# A nanobody against an Acidimicrobiaceae cupin

The target is a Cupin 2 conserved barrel domain-containing protein from an Acidimicrobiaceae bacterium, possibly one domain of it.

Target sequence: MVLEPGERSPMHHHEHDYIVVVVEGDHVTVEPLEAGSKSAPVVPGHSVFLRKGGTEVAVNSGAVRYRDVQIELLDS

Starting nanobody: QVQLQESGGGLVQAGGSLRLSCAASGGSFRLESMGWFRQAPGKEREFVAASLRSYGTTYYADSVRGRFTISRDNAKNTVYLEMNSLKPEDTAVYYCAASFYFDWYYEKPSEYDFWGQGTQVTVSS

The predicted pose of the binder on its target:
């Protein structure tokens, strides 16, 4: 996924557990369908393991391009 | 099996301070999310604070923001809750919770796989 500063993803749902590897970026905001916004400073080169079932929009709330790779765990 | 053990609860007067600790054991070196929840009699368990390891982020319920501080010591697999300016409405059983997931939904108890038995905090007026 690639987002320029201020750009928003489509609303999307995660049917599987997944790994996110941040390639570039400094700050991300997540807007869940039925909850308040959450934000984190992100660290390029780090990966995180996320649970399935979330429905959200991702927003590049930083000053630089956001790029990640998402790896779905299809057995989840 | 990951096991969580809380300590530090007790009785304190309004305006006072307490520090809760929660030690994780049993294969806990990869815990990503650690947090605190509380439950008062007759109420649902509610979110207090969370610490997410990967980006060093912390999150707080609005009712405790500015009064409570969550911190963690990854070398000891321990999370802390420093509670200042305590109010009678902070009276509850405080539960430590954890998971291996980075979780944007950290306010939901269902997102945590491991739970402590709880420690009582009582704030007298």
């Amino acid at each position: 996924m690639v987002l320029e500063p201020g750009e928003r993803s489509p609303m999307h749902h995660h049917e599987h557990d997944y790994i996110v590897v941040v390639v570039e970026g400094d700050h991300v905001t997540v807007e869940p369908l039925e909850a308040g916004s959450k934000s984190a400073p992100v660290v390029p080169g780090h990966s995180v393991f996320l649970r399935k079932g979330g429905t959200e929009v991702a927003v590049n709330s930083g000053a630089v391009r956001y790029r990640d790779v998402q790896i779905e765990l299809l057995d989840s | 099996q990951v096991q969580l053990q809380e300590s530090g609860g007790g009785l304190v007067q309004a305006g006072g301070s307490l520090r809760l600790s929660c030690a994780a054991s049993g294969g806990s070196f990869r815990l990503e999310s650690m947090g605190w929840f509380r439950q008062a009699p007759g109420k649902e368990r509610e979110f207090v604070a969370a610490s997410l390891r990967s980006y060093g982020t912390t999150y707080y319920a609005d009712s405790v923001r500015g009064r409570f501080t969550i911190s963690r010591d990854n070398a000891k697999n321990t999370v802390y809750l420093e509670m200042n300016s305590l109010k009678p409405e902070d009276t509850a059983v405080y539960y430590c919770a954890a998971s291996f997931y980075f979780d944007w939904y950290y306010e939901k108890p269902s997102e945590y796989d491991f739970w402590g038995q709880g420690t009582q905090v009582t704030v007298s007026s």

All structures and binding outcomes here are predictions, with no affinity measurements behind them. Numbering is sequential along each chain and follows no antibody scheme. Target residues are labelled as such, and all others are the binder's.

The starting design sits against the target's strands through CDR2 and CDR3. In CDR2, Tyr55 and Thr57 lie around target Pro41, while Tyr59 reaches the target backbone. CDR3 lays Tyr101, Phe102, Trp104 and Tyr105 across the surface, with acidic residues meeting target Lys38 and Arg51. Each trial edits the best design so far, the incumbent, and is compared with it.

## CDR2 at the target backbone

Trial 1, Tyr59→Phe, is predicted to weaken binding. Removing the hydroxyl costs the hydrogen bond to the backbone of target Ser39, and the ring rests on target Ala40 instead. CDR1 gains contacts while Tyr55 and Thr57 lose some, so the hydroxyl may help position CDR2.

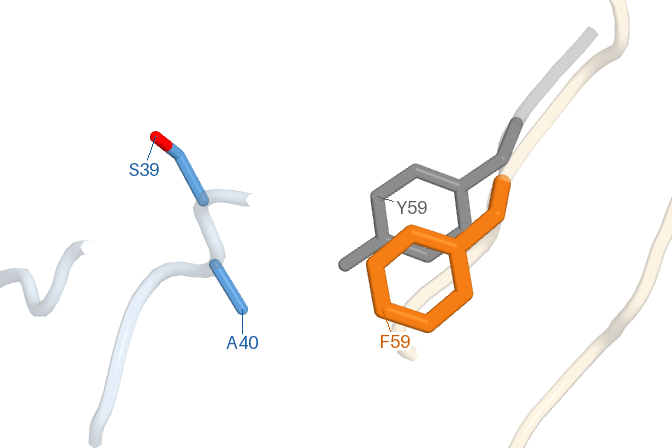
Tyr59→Phe beside target Ser39 and Ala40, with the old side chain gray, the new one orange and target residues blue. Throughout, dashed lines are the polar contacts of just the one model drawn; the discussion ignores those that don't recur across predictions.

## CDR3 across the strands

Trial 2, Tyr105→Glu/Tyr106→Ser/Glu111→Pro, ranks far worse and yields no reliable pose. In the incumbent, Tyr105 lies against target Pro32 and Gly54 and hydrogen-bonds to target Glu56 and the Thr55 backbone. Tyr106 covers target Lys38, and Glu111 pairs with target Arg51. Lost rings, an acid near target Glu56 and a proline-constrained backbone could all contribute.

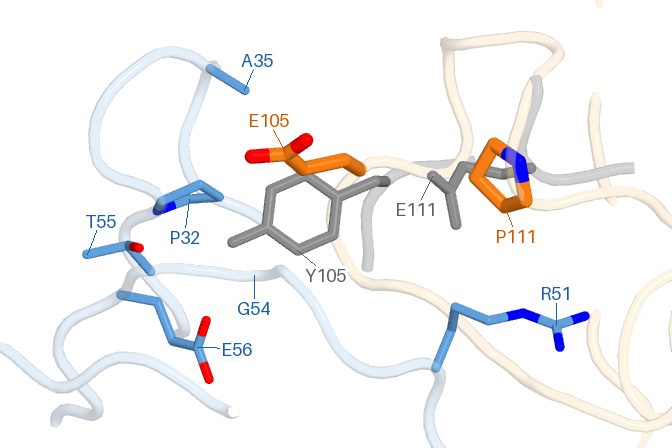
Tyr105→Glu/Glu111→Pro with target Pro32, Arg51, Thr55 and Glu56.

In trial 3, Tyr101→Trp/Tyr106→Ala/Asp113→Glu, predicted affinity decreases sharply and the binder cannot be placed with confidence. Tyr101 normally hydrogen-bonds to target Asp17 and nestles against target Phe49, Leu50 and Arg51. Tryptophan may fit poorly there, but the variant also removes the ring over target Lys38 and lengthens an acid paired with target Arg51.

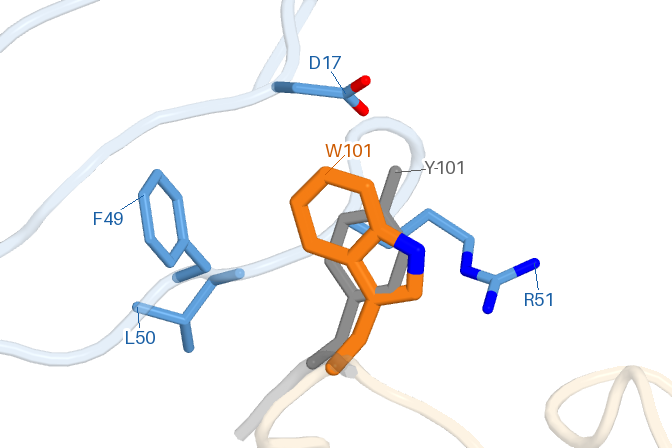
Tyr101→Trp among target Asp17, Phe49, Leu50 and Arg51.

Trial 4, Ser99→Pro/Tyr101→Phe/Phe102→Leu/Tyr106→Ile, is predicted to be very damaging, and its pose is uncertain. The incumbent's Phe102 contacts target Val48 and Leu50 and bonds backbone to backbone with target Phe49. The replacements are hydrophobic, but altered shapes and a proline nearby may disturb that pairing.

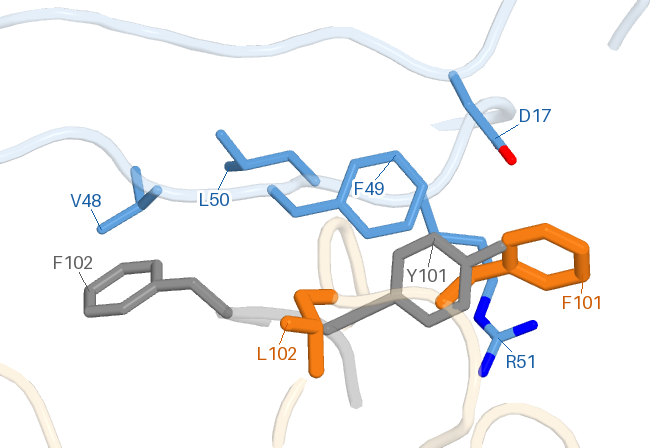
Phe102→Leu/Tyr101→Phe laid onto the earlier pose, near target Asp17, Val48, Phe49 and Leu50.

## The hydrophobic patch and neighbouring CDR3 sites

Trial 5, Tyr55→Ile/Ser99→Thr/Tyr101→Pro, ranks much worse, with no dependable pose. It removes both the Tyr101 ring and the Tyr55 ring, which covers a patch of target Pro41, Val42, Val43 and Val48. Isoleucine may cover less of it, and proline may distort CDR3, but the effects cannot be separated.

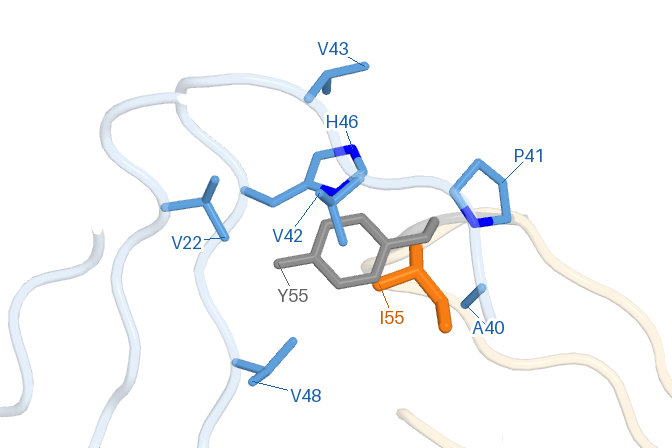
Tyr55→Ile at target Pro41, Val42, Val43 and Val48.

For trial 6, Tyr55→Arg/Phe102→Thr/Tyr105→Met/Asp113→Gly, predicted affinity falls steeply and no convincing pose emerges. Aromatic packing is given up in both loops, as is the salt bridge from Asp113 to target Arg51. A charge on the valine-rich patch may add to the cost.

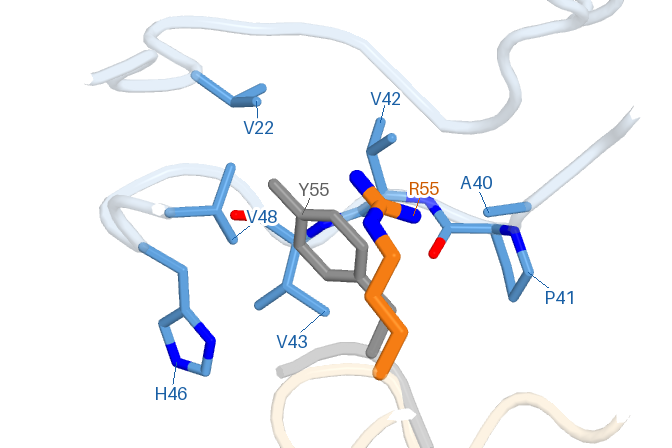
Tyr55→Arg laid onto the earlier pose, beside target Pro41, Val42 and Val48.

Trial 7, Tyr55→Gly, is predicted to weaken binding greatly. Glycine leaves the patch uncovered and only grazes target His46. Thr57 loses its packing and Tyr59 its hydrogen bond, which new contacts from Glu32 and Ser54 evidently cannot offset. The ring probably steadies its CDR2 neighbours as well as burying surface.

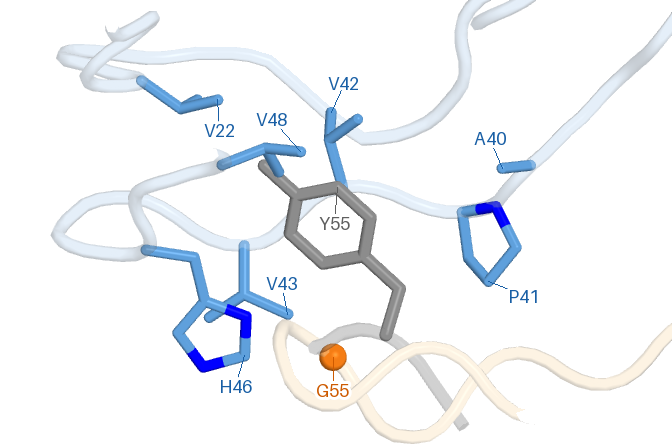
Tyr55→Gly near target Val42, His46 and Val48.

Trial 8, Tyr55→Phe/Tyr101→Phe/Glu111→Tyr, ranks far worse. Phe55 still occupies the patch, and Phe101 keeps its packing without the hydrogen bond to target Asp17. Tyr111 trades the salt bridge with target Arg51 for packing, and Tyr105 loses its bond to target Glu56. Salt bridges appear from Asp103 to target Arg51 and from Lys108 to target Glu34, so the contacts do not readily explain so large a drop.

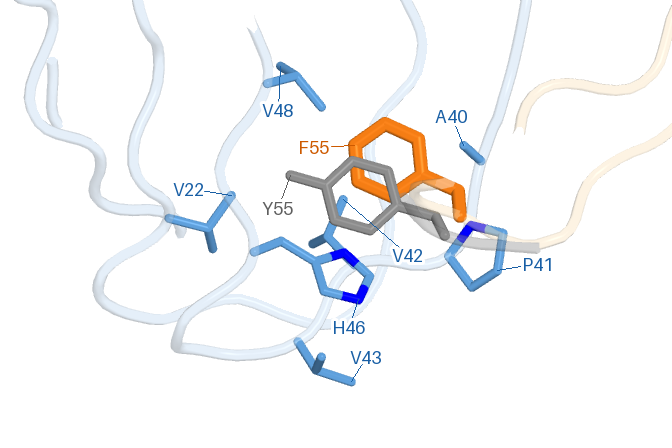
Tyr55→Phe among target Ala40, Val42, His46 and Val48.

## Around target Phe49 and Arg51

Trial 9, Phe100→Tyr/Tyr101→Trp/Phe102→Glu, is predicted to be severely damaging and leaves the pose unresolved. Phe100 only brushes target Phe49, whereas its neighbours are central. Glutamate against target Val48 and Leu50 would be costly to bury, though the bulkier Trp101 may also matter.

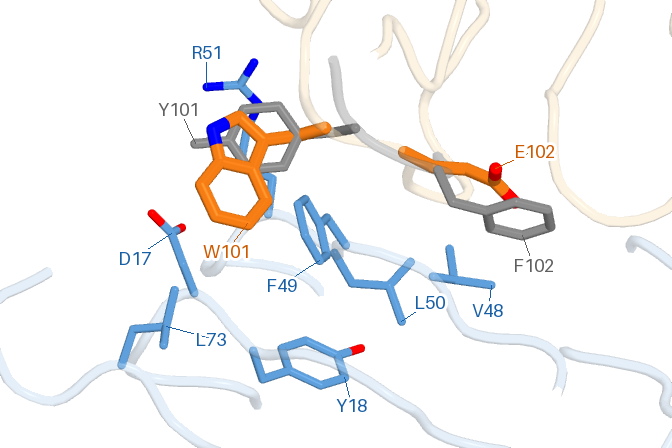
Tyr101→Trp/Phe102→Glu near target Asp17, Val48, Phe49, Leu50 and Arg51.

Trial 10, Ser99→Thr, is predicted to strengthen binding. Serine hardly reaches target Arg51, while threonine hydrogen-bonds to it. The added methyl probably holds the hydroxyl in a useful orientation. This variant becomes the incumbent, showing that an edit present in trial 5 can help on its own.

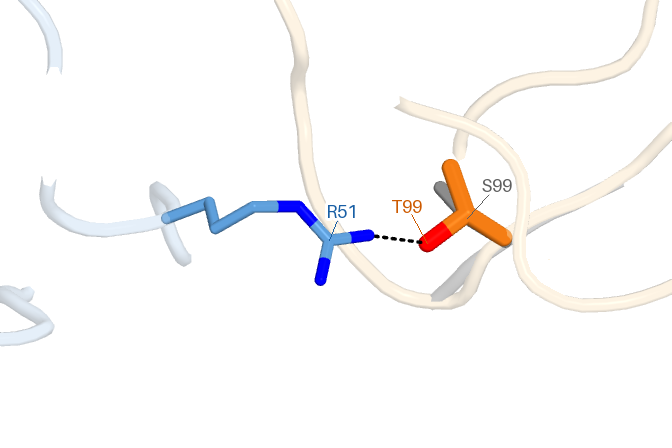
Ser99→Thr beside target Arg51.

## CDR2 and the polar edges of CDR3

Trial 11, Tyr55→Trp/Tyr59→Asn/Thr99→Asn/Tyr105→Arg, ranks much worse. Trp55 stays on the patch and hydrogen-bonds to target His46, but Ser54 and Thr57 lose contacts. The asparagines fail to keep the bonds to target Ser39 and Arg51. Arg105 bonds to the backbone of target Lys52 and Gly53, abandoning target Pro32, Thr55 and Glu56. These new hydrogen bonds seem a poor exchange for the original fit.

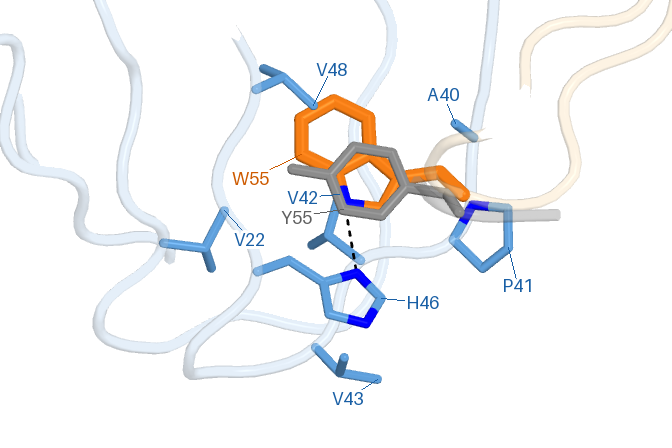
Tyr55→Trp against target Val42, His46 and Val48.

With trial 12, Tyr55→Phe/Glu107→Asp/Glu111→Arg, predicted affinity increases. Phe55 adds target Pro41 and His46 to the current tyrosine's contacts with target Val42 and Val48, which suits a largely nonpolar site. The shorter Asp107 retains the salt bridge to target Lys38. Arg111 keeps its backbone hydrogen bond to target Arg51 but replaces a salt bridge with a like-charge approach, so that salt bridge appears dispensable. No single edit can be credited, especially as Phe55 also appeared in trial 8, and all three carry forward.

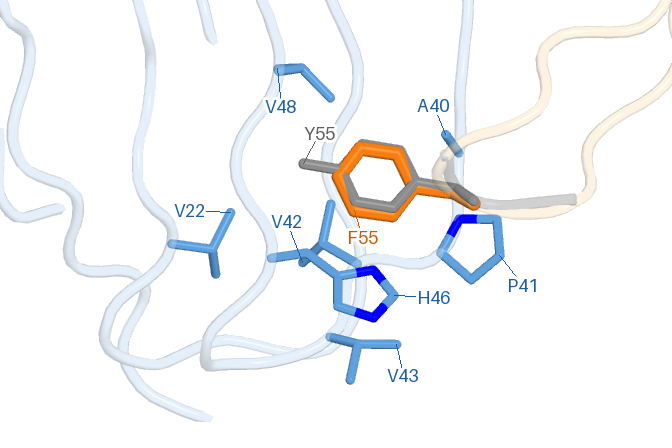
Tyr55→Phe against target Pro41, Val42, His46 and Val48.

## The aromatic centre of CDR3

Trial 13, Ser54→Ile/Tyr101→Ile/Trp104→Asp/Tyr105→Thr, is predicted to weaken binding drastically and gives no trustworthy pose. The incumbent's Trp104 spans target Val28, Val30, Lys38, Ser39 and Ala40. A small acid is unlikely to replace that coverage, and both tyrosine rings go with it. Ser54's backbone bond to target His46 may also be disturbed.

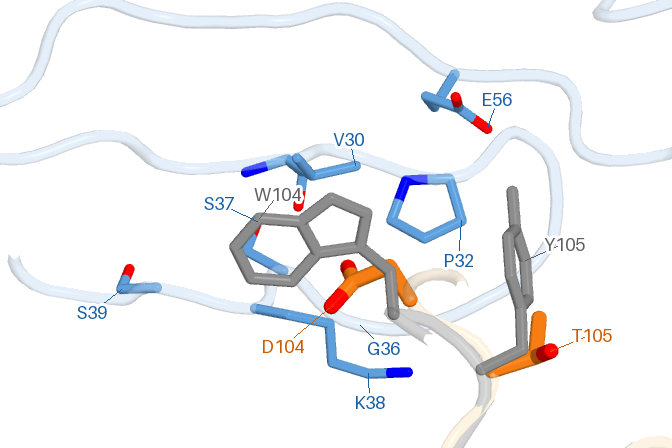
Trp104→Asp/Tyr105→Thr laid onto the earlier pose, near target Val30, Pro32, Lys38 and Glu56.

Trial 14, Trp104→Thr/Tyr112→Gln/Asp113→Trp, ranks far worse. The binder adopts a different pose, with neither Thr104 nor Trp113 in steady contact and the formerly unengaged position 112 against target Phe49. Losing the broad indole together with the salt bridge to target Arg51 plausibly unseats the loop.

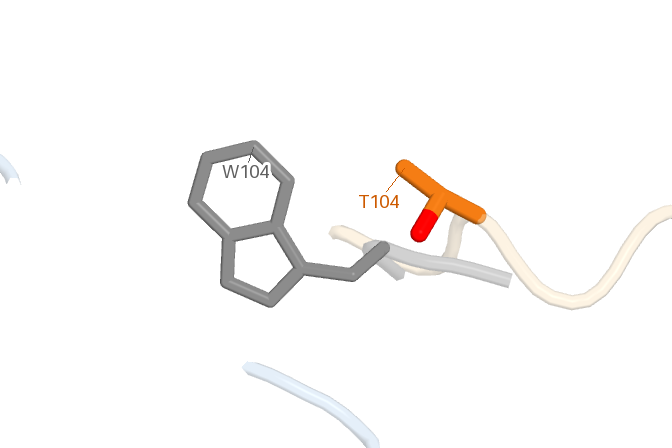
Trp104→Thr with the old binder laid onto the new pose, and no target residue close enough to draw.

In trial 15, Tyr101→Val, predicted affinity decreases greatly. Valine still touches target Phe49 and Arg51 but no longer reaches target Asp17 or Leu50, and Phe55 slips off target Pro41. A short branched side chain apparently cannot fill this site.

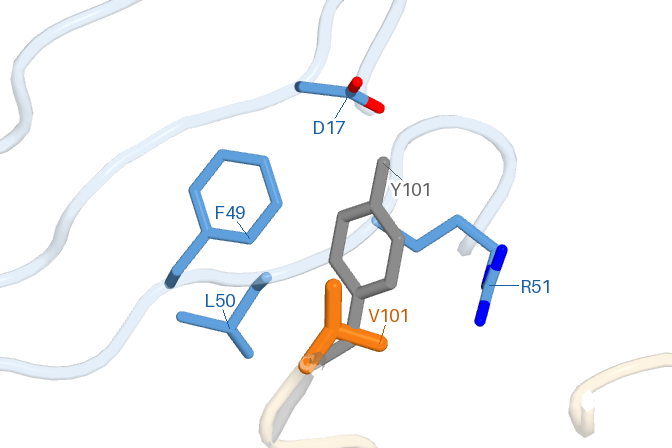
Tyr101→Val among target Asp17, Phe49, Leu50 and Arg51.

## CDR1, CDR2 and the site beside target Asp17

Trial 16, Glu32→Asp/Ser33→Thr/Leu52→Met/Thr57→Val, is predicted to be advantageous. Val57 keeps threonine's contacts with target Ala40 and Pro41, where a methyl may suit better than a hydroxyl. Asp32 just reaches target Val48, while positions 33 and 52 remain out of steady contact. Ser54 loses its bond to target His46, and Phe102 its contact with target Leu50. The contacts leave the gain largely unexplained, and the edits enter the incumbent together.

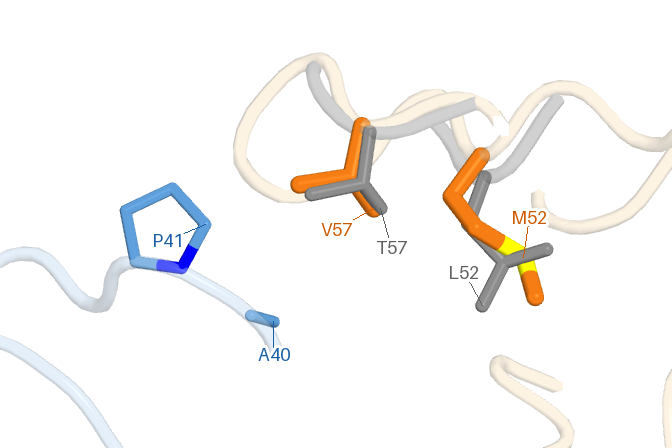
Thr57→Val/Leu52→Met with target Ala40 and Pro41.

Trial 17, Tyr101→Phe, is predicted to be tolerated, ranking about level with the incumbent, which stays. The hydrogen bond to target Asp17 disappears, but all the ring's packing remains. Set beside the valine result, this suggests that the ring matters much more than its hydroxyl.

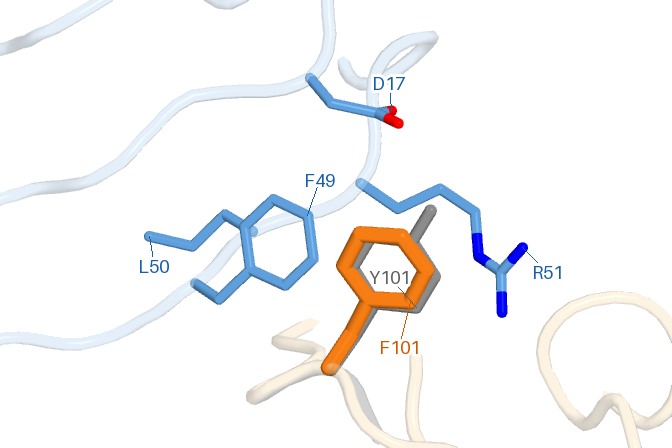
Tyr101→Phe among target Asp17, Phe49, Leu50 and Arg51.

## The resulting complex

The best design comes from trial 16 and combines Glu32→Asp/Ser33→Thr/Leu52→Met/Tyr55→Phe/Thr57→Val/Ser99→Thr/Glu107→Asp/Glu111→Arg. It ranks far better than the start, with a confidently predicted interface.

Final sequence: QVQLQESGGGLVQAGGSLRLSCAASGGSFRLDTMGWFRQAPGKEREFVAASMRSFGVTYYADSVRGRFTISRDNAKNTVYLEMNSLKPEDTAVYYCAATFYFDWYYDKPSRYDFWGQGTQVTVSS

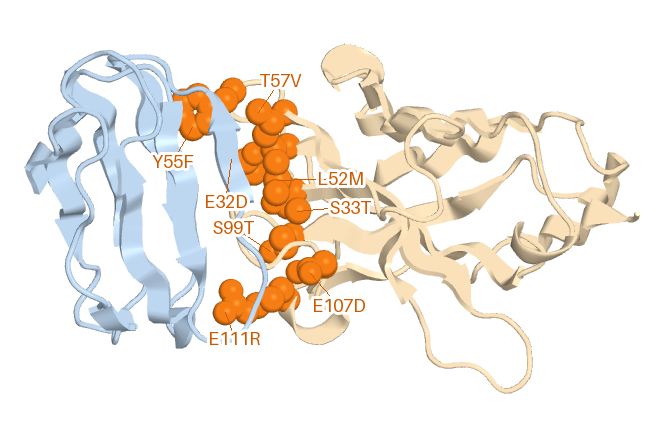
The whole final complex, with the target pale blue, the binder pale orange and side chains that differ from the start as orange spheres.

## What this target wants

The predictions favor broad aromatic coverage of the target's strands. Single edits support a ring at binder position 55, over the patch around target Val42 and Val48, and a tyrosine or phenylalanine at 101, against target Phe49 through Arg51. Phe102, Trp104, Tyr105 and Tyr106 also look worth keeping, although they were changed only in combinations. Valine at 57 fits target Ala40 and Pro41.

Among polar contacts, the predictions favor Tyr59's hydroxyl at the target Ser39 backbone and Thr99's at target Arg51. The best design also pairs Asp107 with target Lys38, and Asp103 and Asp113 with target Arg51. Position 111 need not be acidic and keeps its backbone bond as arginine.

The predictions argue against small side chains at 55 and 101. Less directly, they discourage charges on the hydrophobic surfaces, prolines in CDR3 and replacing several interface rings at once.